# Side-chain changes in a nanobody designed against an arrestin-like protein

The target is an arrestin-like N-terminal domain-containing protein from an Anaerolineae bacterium, and its sequence here may represent a single domain. The site combines largely polar strand surfaces with an adjoining loop.

Target sequence: MATEFDILIHGGYDDLGVKYFRPGETIQGNVTVIPDKDLNCRHLYIRLLWHTEGRGTRYLDKVEEMDVYQGNLQQGMPRTFDYAFTLPRDPWSHEGHYISVVWKIQAQIDLSWSKDPTGEKVFVLTPRVESGSNTFA

Starting nanobody sequence: QVQLQESGGGLVQAGGSLRLSCAASGTAVSDLNIGWYRQAPGKQREWVAGILISGRLLYADFVKGRFTISRDNAKNTVFLQMNSLKPEDTAVYYCNRIYTGPDDDNMPWGKGTQVTVSS

Predicted structure:
């Protein structure tokens, strides 16, 4: 039993359930939070971020952050919050043999005395969205 | 403008069933996170059930499998099937978007639909 996050990404090119965006576009959507217990939320953050995976040191960059809620969250009662971010020029999503770059939308509830519940949804940032569209049409 | 209209309430004996409707206009119902709420006299409005854009179904603990929420895109309507009704389910039932934010006031509550369960 854990606090759940339903992260929706609107727009972009959809390929097999994965969203693709070009640099400079706006990524927007909503996050629905379903608390597993009553929570006293100091901040509810929605973030645009990317991280590296693979060999070597992991790196995380919080590109943008919205603080969308402060207050009580009632057990079992869902709440939905909108977000929008302008995507930067780089880095692009990359799946490499040694290192990968993974873009995501993250939601996090900041609590005083407990582990912060967190949810994430991956998307692809690439200048080549058109070739994906042509490939699958 | 997005509008939601409740219907389907009535008087029913304990153990009976009712199906409530939340008909949407101004947008497709599949583009909305929709919740059912209820309010008995002298009590605060409480959340009952919800259906998210993703198709995720959510129920308050007191429902305990008695209610089922569903969405019919062709009718642009969300339904709440209520079975095994108890007198404590007596309330005005409302549907509304599930939303918390600066424009909460943009989706006022409707008139609701009365459900009365007699013992």
């Amino acid at each position: 039993m854990a606090t759940e996050f339903d992260i929706l990404i609107h727009g972009g090119y959809d390929d097999l359930g994965v969203k693709y965006f070009r640099p400079g576009e706006t990524i927007q959507g909503n996050v629905t939070v379903i608390p597993d217990k009553d929570l006293n939320c100091r901040h509810l953050y929605i973030r645009l971020l990317w991280h590296t995976e693979g060999r070597g040191t992991r790196y995380l960059d919080k590109v943008e952050e919205m603080d969308v809620y402060q207050g009580n969250l009632q057990q079992g009662m869902p709440r939905t919050f909108d977000y929008a971010f302008t995507l930067p020029r780089d880095p692009w999503s990359h799946e490499g043999h040694y290192i990968s770059v993974v873009w995501k939308i993250q939601a996090q509830i900041d609590l005083s005395w407990s582990k912060d519940p967190t949810g994430e949804k991956v998307f692809v940032l690439t200048p080549r969205v058109e070739s994906g569209s042509n490939t699958f049409a | 403008q997005v509008q939601l209209q409740e219907s389907g309430g009535g008087l029913v004996q304990a153990g009976g069933s009712l199906r409530l409707s939340c008909a949407a206009s101004g947008t497709a119902v599949s583009d909305l996170n929709i919740g059912w709420y209820r309010q008995a006299p002298g009590k605060q409005r409480e959340w009952v059930a919800g259906i998210l854009i993703s198709g995720r179904l959510l129920y308050a603990d007191f429902v305990k499998g008695r209610f089922t929420i569903s969405r019919d895109n062709a009718k642009n309507t969300v339904f709440l099937q209520m079975n095994s009704l108890k007198p404590e389910d007596t309330a005005v039932y409302y549907c509304n978007r599930i939303y918390t934010g600066p424009d909460d006031d943009n989706m006022p509550w409707g008139k609701g639909t009365q459900v009365t369960v007699s013992s």

Numbering is sequential along each chain. The site includes target strand residues Glu4, Asp6, Leu8, Thr32, Ile34, Arg79, Thr80 and Asp82, and the target loop from Gln74 to Pro78. Residues not labelled as the target's belong to the nanobody, whose binding loops are CDR1, CDR2 and CDR3. Each round modifies the parent sequence, the best design so far. All structures and outcomes are computed, not measured.

## Round 1: Ile98 to Asp, Tyr99 to Ile

In CDR3, Ile98 rests against target Pro78 and Arg79 and makes a backbone hydrogen bond to target Thr80, while Tyr99 grazes target Thr80 and Asp82. Incorporating Asp98 and Ile99 is predicted to reduce affinity sharply. No reliable complex emerges, possibly because a carboxylate is costly to bury against proline.

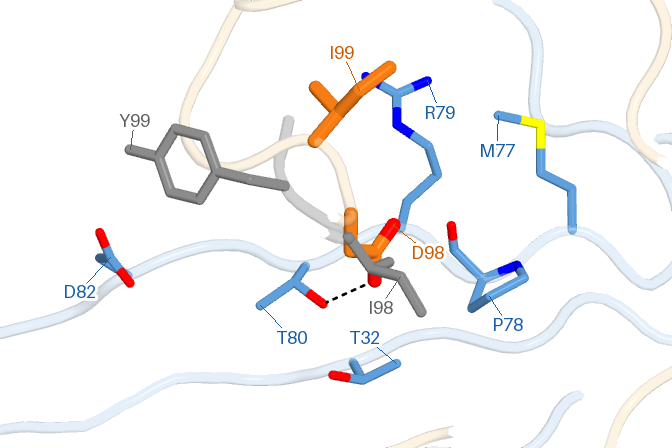
Ile98 to Asp and Tyr99 to Ile near target Pro78, Thr80 and Asp82, with old side chains gray, new ones orange and target residues blue. Each close-up shows one of several predicted models, with close polar atoms joined by dashes; only those that persist from model to model count as bonds in the text.

## Round 2: Arg56 to Asn, Thr100 to Tyr

Arg56 in CDR2 forms a salt bridge with target Glu4. Thr100 in CDR3 contacts target Tyr69, Arg79 and Phe81 and hydrogen-bonds to target Arg79 and Thr80. With both changes, engagement will likely be preserved, and the parent sequence stays. Asn56 loses the bridge, but new hydrogen bonds may compensate: Tyr100 to target Asp82, and the Tyr99 and Gly101 backbones to target Thr80.

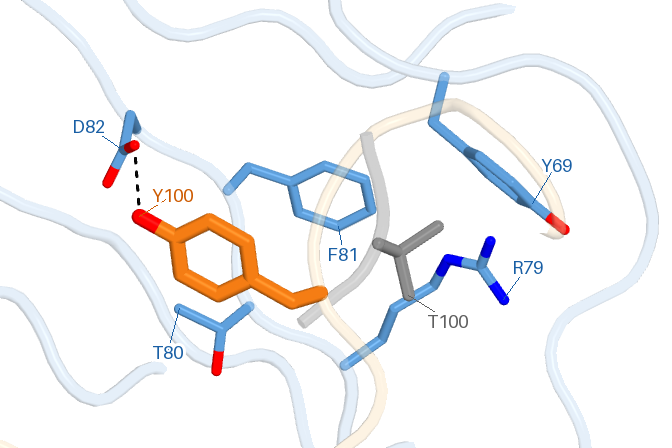
Thr100 to Tyr beside target Arg79, Thr80 and Asp82.

## Round 3: Leu52 to Gly, Arg56 to Gly

Leu52 in CDR2 lies against target Asp6 and Thr32, and Arg56 pairs with target Glu4. When both become glycine, the predicted complex is far weaker. Its arrangement is uncertain, plausibly because glycine removes packing and loosens the loop.

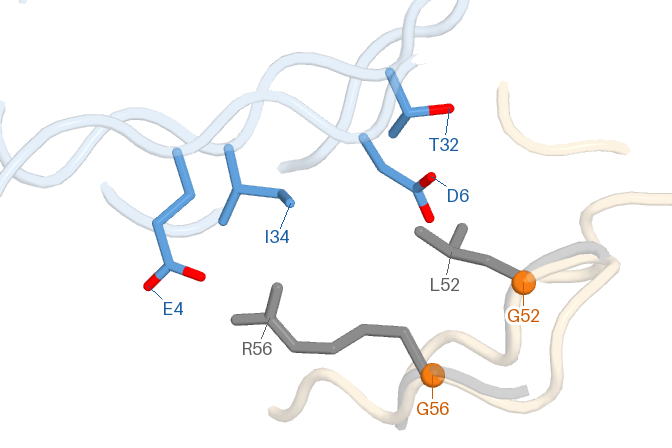
Leu52 to Gly and Arg56 to Gly, overlaid on the parent pose near target Glu4, Asp6 and Thr32.

## Round 4: Ile98 to Thr, Met107 to Gly

Ile98 meets target Pro78, Arg79 and Thr80, whereas Met107 in CDR3 has no lasting contact. The variant is expected to gain affinity and becomes the parent sequence.

Thr98 still touches target Pro78 and bonds to target Thr80 through both backbone and side chain. Its methyl and hydroxyl groups seem suited to this mixed surface, although Gly107 may also contribute. Leu52 shifts from target Asp6 to Pro78, Tyr99 settles against target Asp82, and Asp104 pairs with target Arg79. Ile53 and Ser54 release target Leu8 and Asp6, respectively.

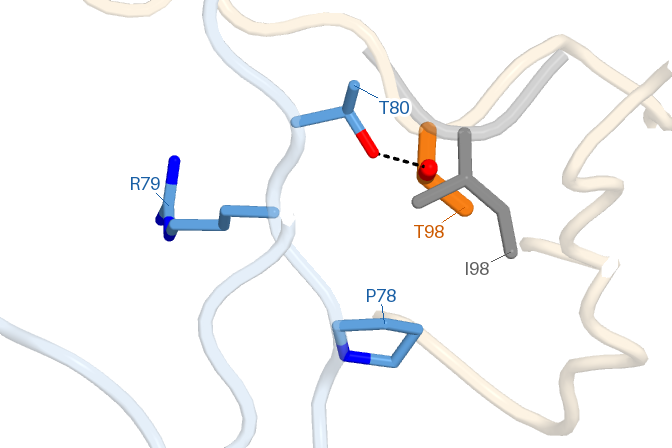
Ile98 to Thr beside target Pro78, Arg79 and Thr80.

## Round 5: Leu52 to Pro, Leu58 to Tyr

These CDR2 leucines share target Pro78 and touch target Thr32 and Ile34, respectively. Incorporating both changes is predicted to reduce affinity greatly. No dependable placement is found; proline may distort the backbone, or tyrosine may crowd the patch.

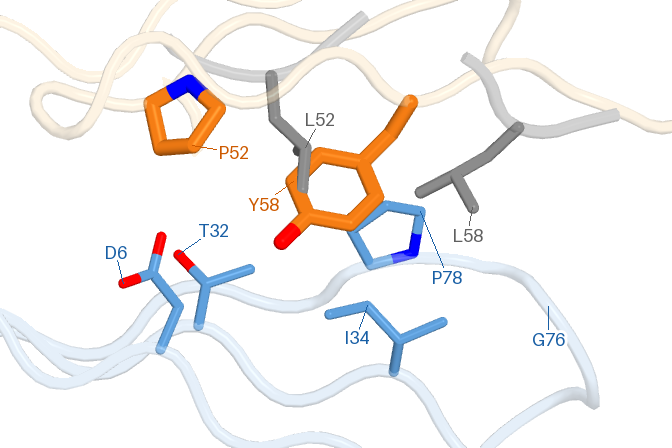
Leu52 to Pro and Leu58 to Tyr near target Thr32, Ile34 and Pro78.

## Round 6: Arg56 to Ile, Thr98 to Lys

Arg56 pairs with target Glu4, and Thr98 engages target Pro78 and Thr80. If the binder takes on both changes, engagement will likely be severely impaired. The complex is poorly defined. Since round 2 tolerates losing the salt bridge, the long, charged Lys98 is the likelier cause.

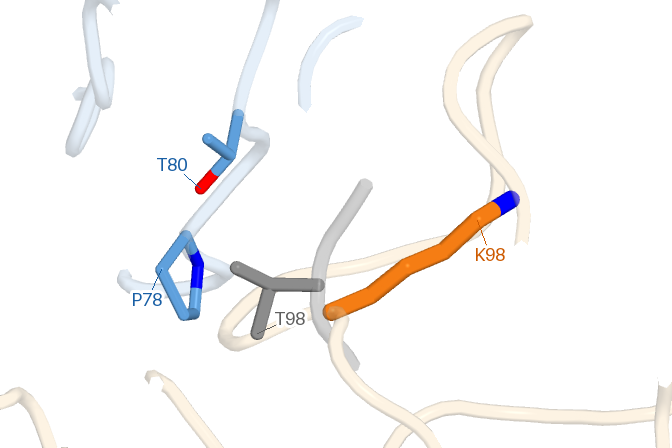
Thr98 to Lys, overlaid on the parent pose beside target Pro78 and Thr80.

## Round 7: Thr100 to Trp

Thr100 contacts target Tyr69, Arg79, Thr80 and Phe81. When tryptophan is introduced, the modelled complex is about as tight, so the parent sequence stays. Trp100 trades target Tyr69 for Met77 and loses the hydrogen bond to target Arg79 but keeps its backbone pairing, suggesting room for bulk without net benefit.

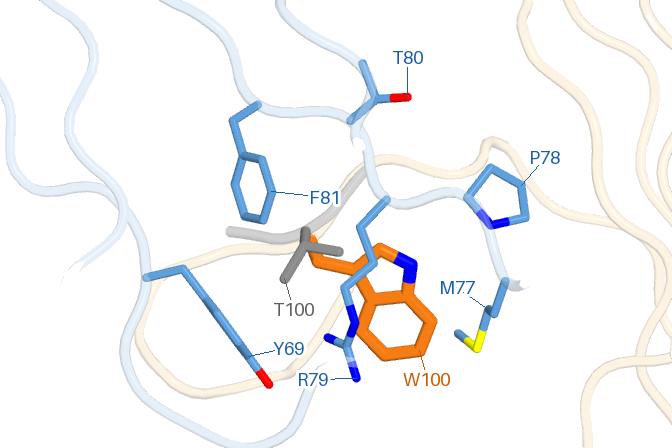
Thr100 to Trp among target Tyr69, Met77, Arg79 and Phe81.

## Round 8: Asn33 to Tyr, Tyr99 to Phe

Asn33 in CDR1 hydrogen-bonds to target Thr32 and Thr80, while Tyr99 leans on target Asp82. The variant is expected to lose much of its affinity. No convincing interface forms, perhaps because a ring cannot fit where the small amide bonds, though Phe99 may share responsibility.

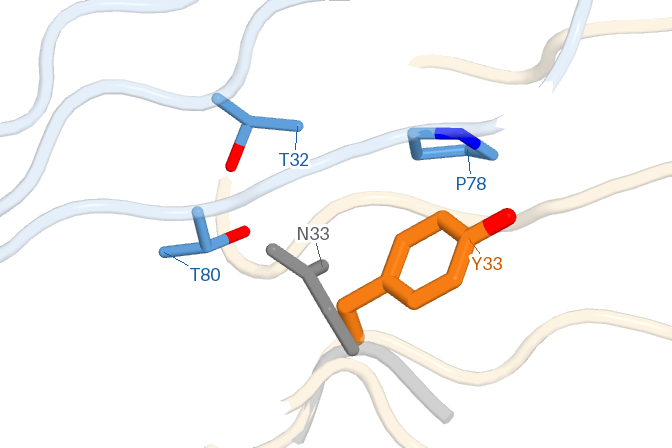
Asn33 to Tyr near target Thr32, Pro78 and Thr80.

## Round 9: Tyr99 to Ser

Tyr99 lies against target Asp82. Incorporating serine is predicted to boost affinity, and the change is carried forward. Ser99 contacts target Thr80 and Pro102 reaches target Met77, while Thr100 gives up target Tyr69 and its hydrogen bonds to target Arg79 and Thr80. The smaller residue may let CDR3 settle more favorably.

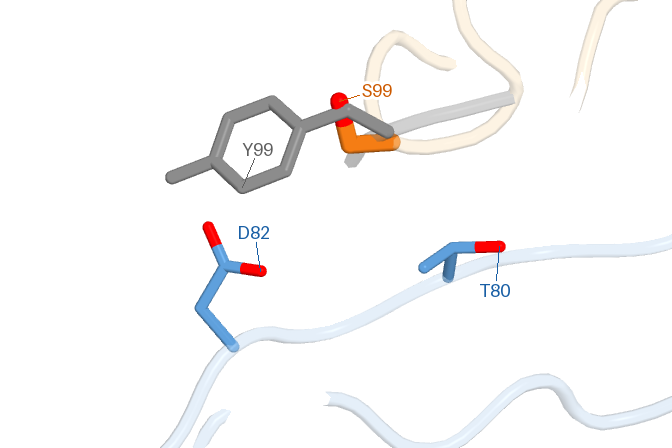
Tyr99 to Ser beside target Thr80 and Asp82.

## Round 10: Asp31 to Ser

Asp31 in CDR1 has no persistent target contact. If the binder takes on serine here, engagement will likely be impaired. Ser31 also stays clear, while Pro102 leaves target Met77 and Thr100 recovers some earlier contacts. These shifts do not readily explain the loss.

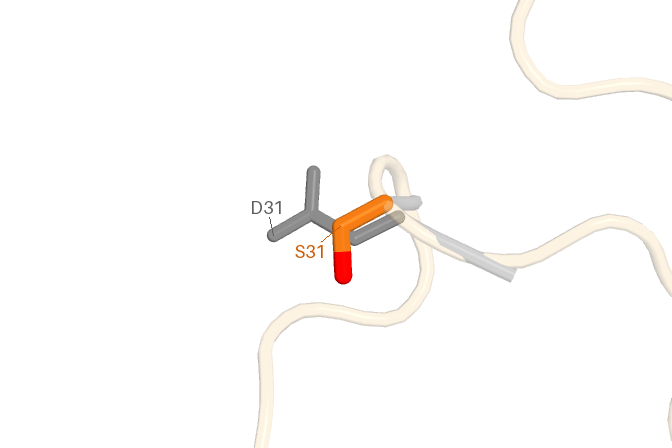
Asp31 to Ser, with no target residue close enough to draw.

## Round 11: Thr98 to Arg, Ser99 to Thr

Both original residues touch target Thr80, and Thr98 also meets target Pro78. With both changes, the computed complex is much weaker. Its geometry is unresolved; arginine may be too long here and repelled by target Arg79, although Thr99 is not tested alone.

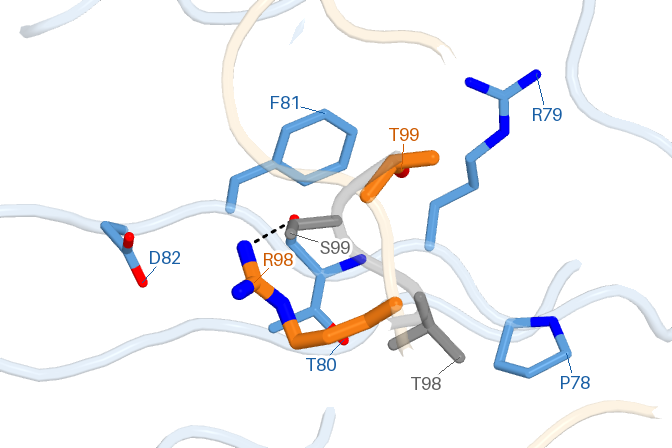
Thr98 to Arg and Ser99 to Thr near target Pro78, Arg79 and Thr80.

## Round 12: Leu52 to Val

Leu52 spans target Thr32 and Pro78. The valine variant is expected to suffer a large loss of affinity. Val52 reaches only target Pro78, backbone pairing with target Thr80 slips from Thr98 to Ser99, and Pro102 leaves target Met77. Despite a salt bridge from Asp104 to target Arg79, the shorter side chain appears to seat the binder poorly.

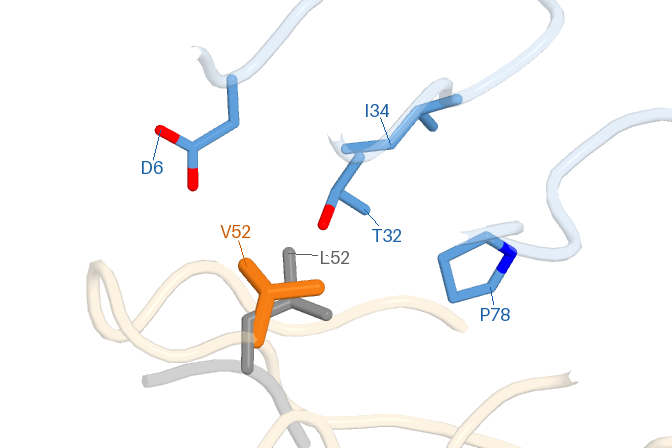
Leu52 to Val near target Thr32 and Pro78.

## Round 13: Leu52 to Pro, Thr98 to Pro

Leu52 touches target Thr32 and Pro78, and Thr98 engages target Pro78 and Thr80. Incorporating both prolines is predicted to reduce affinity steeply. No trustworthy arrangement results. Proline lacks both a backbone NH and a hydroxyl, which could disrupt bonding to the target strand.

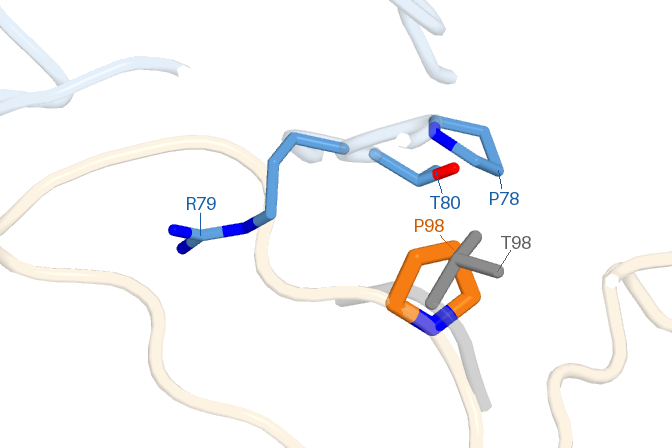
Thr98 to Pro, overlaid on the parent pose beside target Pro78 and Thr80.

## Round 14: Ser99 to Leu, Pro102 to Asp

In CDR3, Ser99 meets target Thr80 and Pro102 meets target Met77. With both changes, engagement will likely be greatly impaired. Asp102 makes no stable contact, while Leu99 turns to target Met77 and takes over Thr98's backbone pairing. A shifted loop or a charge beside methionine could be responsible.

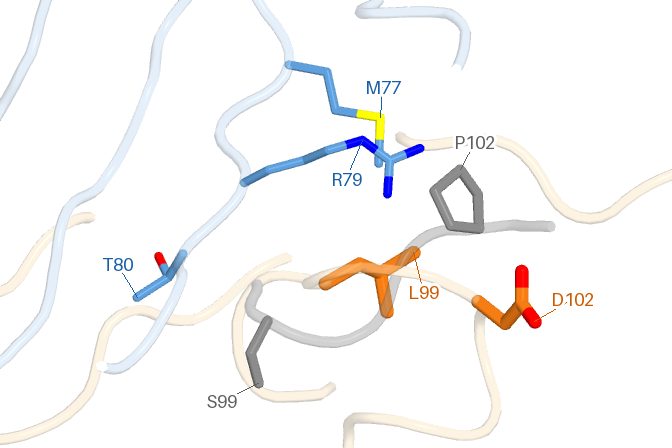
Ser99 to Leu and Pro102 to Asp near target Met77, Arg79 and Thr80.

## Round 15: Pro102 to Met

Pro102 rests on target Met77. When methionine is introduced, predicted binding is essentially no different, and the parent sequence stays. Met102 keeps the contact, suggesting that nonpolar character matters more than the ring.

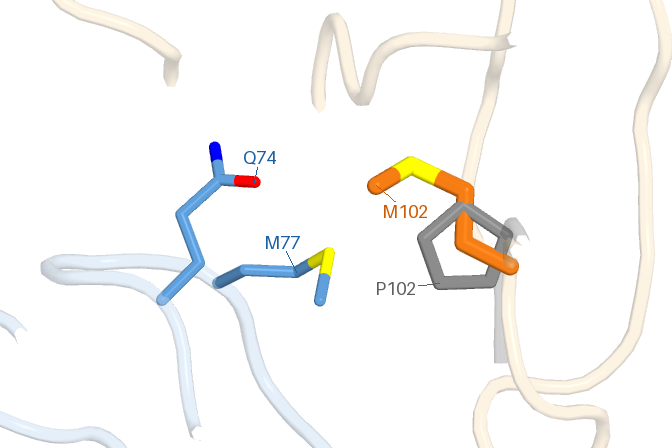
Pro102 to Met beside target Gln74 and Met77.

## Round 16: Ser99 to Asn, Asp105 to Glu

Ser99 touches target Thr80, whereas Asp105 in CDR3 has no consistent partner. The variant is expected to gain affinity and becomes the parent sequence. Asn99 keeps that contact and adds a hydrogen bond to target Asp82 and a backbone hydrogen bond to target Arg79. The amide's longer reach is a plausible reason, though Glu105, still without steady contact, may help indirectly.

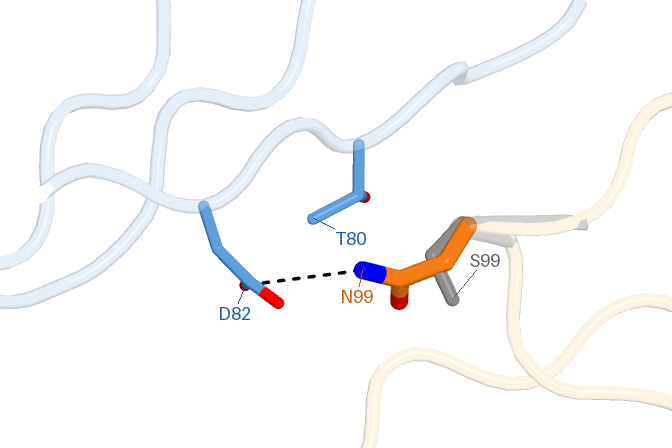
Ser99 to Asn beside target Thr80 and Asp82.

## Round 17: Leu52 to Ile, Arg56 to His

Leu52 contacts target Thr32 and Pro78, and Arg56 pairs with target Glu4. Incorporating both changes is predicted to reduce affinity drastically. No well-defined complex appears. Isoleucine, like valine, branches near the backbone and may fit poorly, while histidine is mostly uncharged.

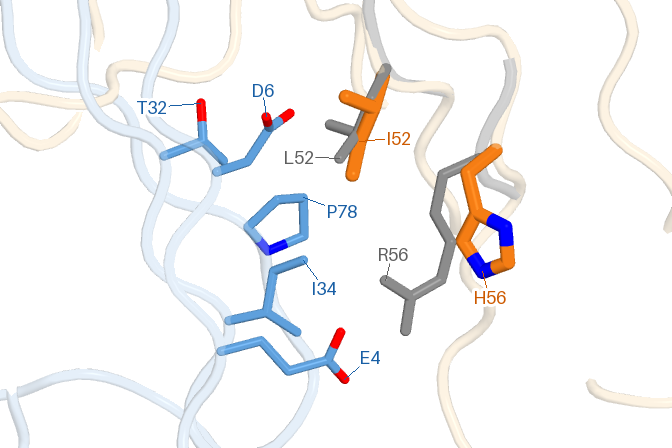
Leu52 to Ile and Arg56 to His, overlaid on the parent pose near target Glu4, Thr32 and Pro78.

## The resulting design

The best design comes from round 16 and carries Ile98 to Thr, Tyr99 to Asn, Asp105 to Glu and Met107 to Gly. Its interface is confidently modelled, and its predicted binding is far better than at the start.

Final sequence: QVQLQESGGGLVQAGGSLRLSCAASGTAVSDLNIGWYRQAPGKQREWVAGILISGRLLYADFVKGRFTISRDNAKNTVFLQMNSLKPEDTAVYYCNRTNTGPDDENGPWGKGTQVTVSS

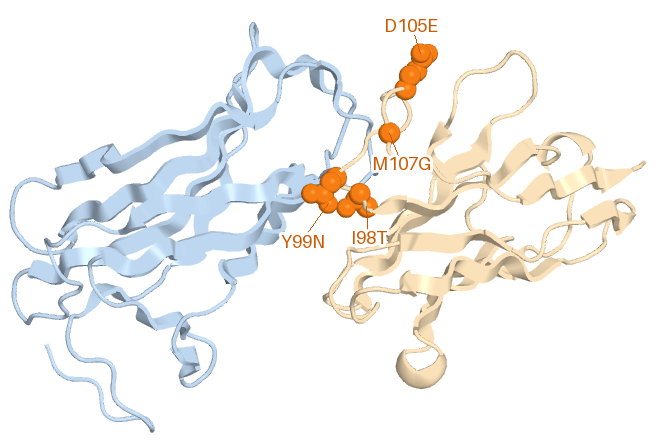
The final complex, with the target pale blue, the binder pale orange and side chains that differ from the start as orange spheres.

The predictions favor nonpolar packing around target Pro78, supplied by framework Trp47, Leu52 and Leu58, beside hydrogen bonds along the strand containing target Thr80. Compact polar residues suit that strand, with Thr98 bonding to target Thr80 and Asn99 reaching target Asp82. Asn33 bonds to target Thr32, Ile53 covers target Leu8, and Arg56 pairs with target Glu4, though that bridge appears replaceable. Position 102 accepts proline or methionine against target Met77, and position 100 tolerates aromatic residues without gain.

The predictions disfavor valine at 52 and serine at 31. On the less direct evidence of paired changes, they also disfavor glycine, proline or isoleucine at 52, charge or proline at 98, tyrosine at 33 or 58, and leucine at 99 with aspartate at 102.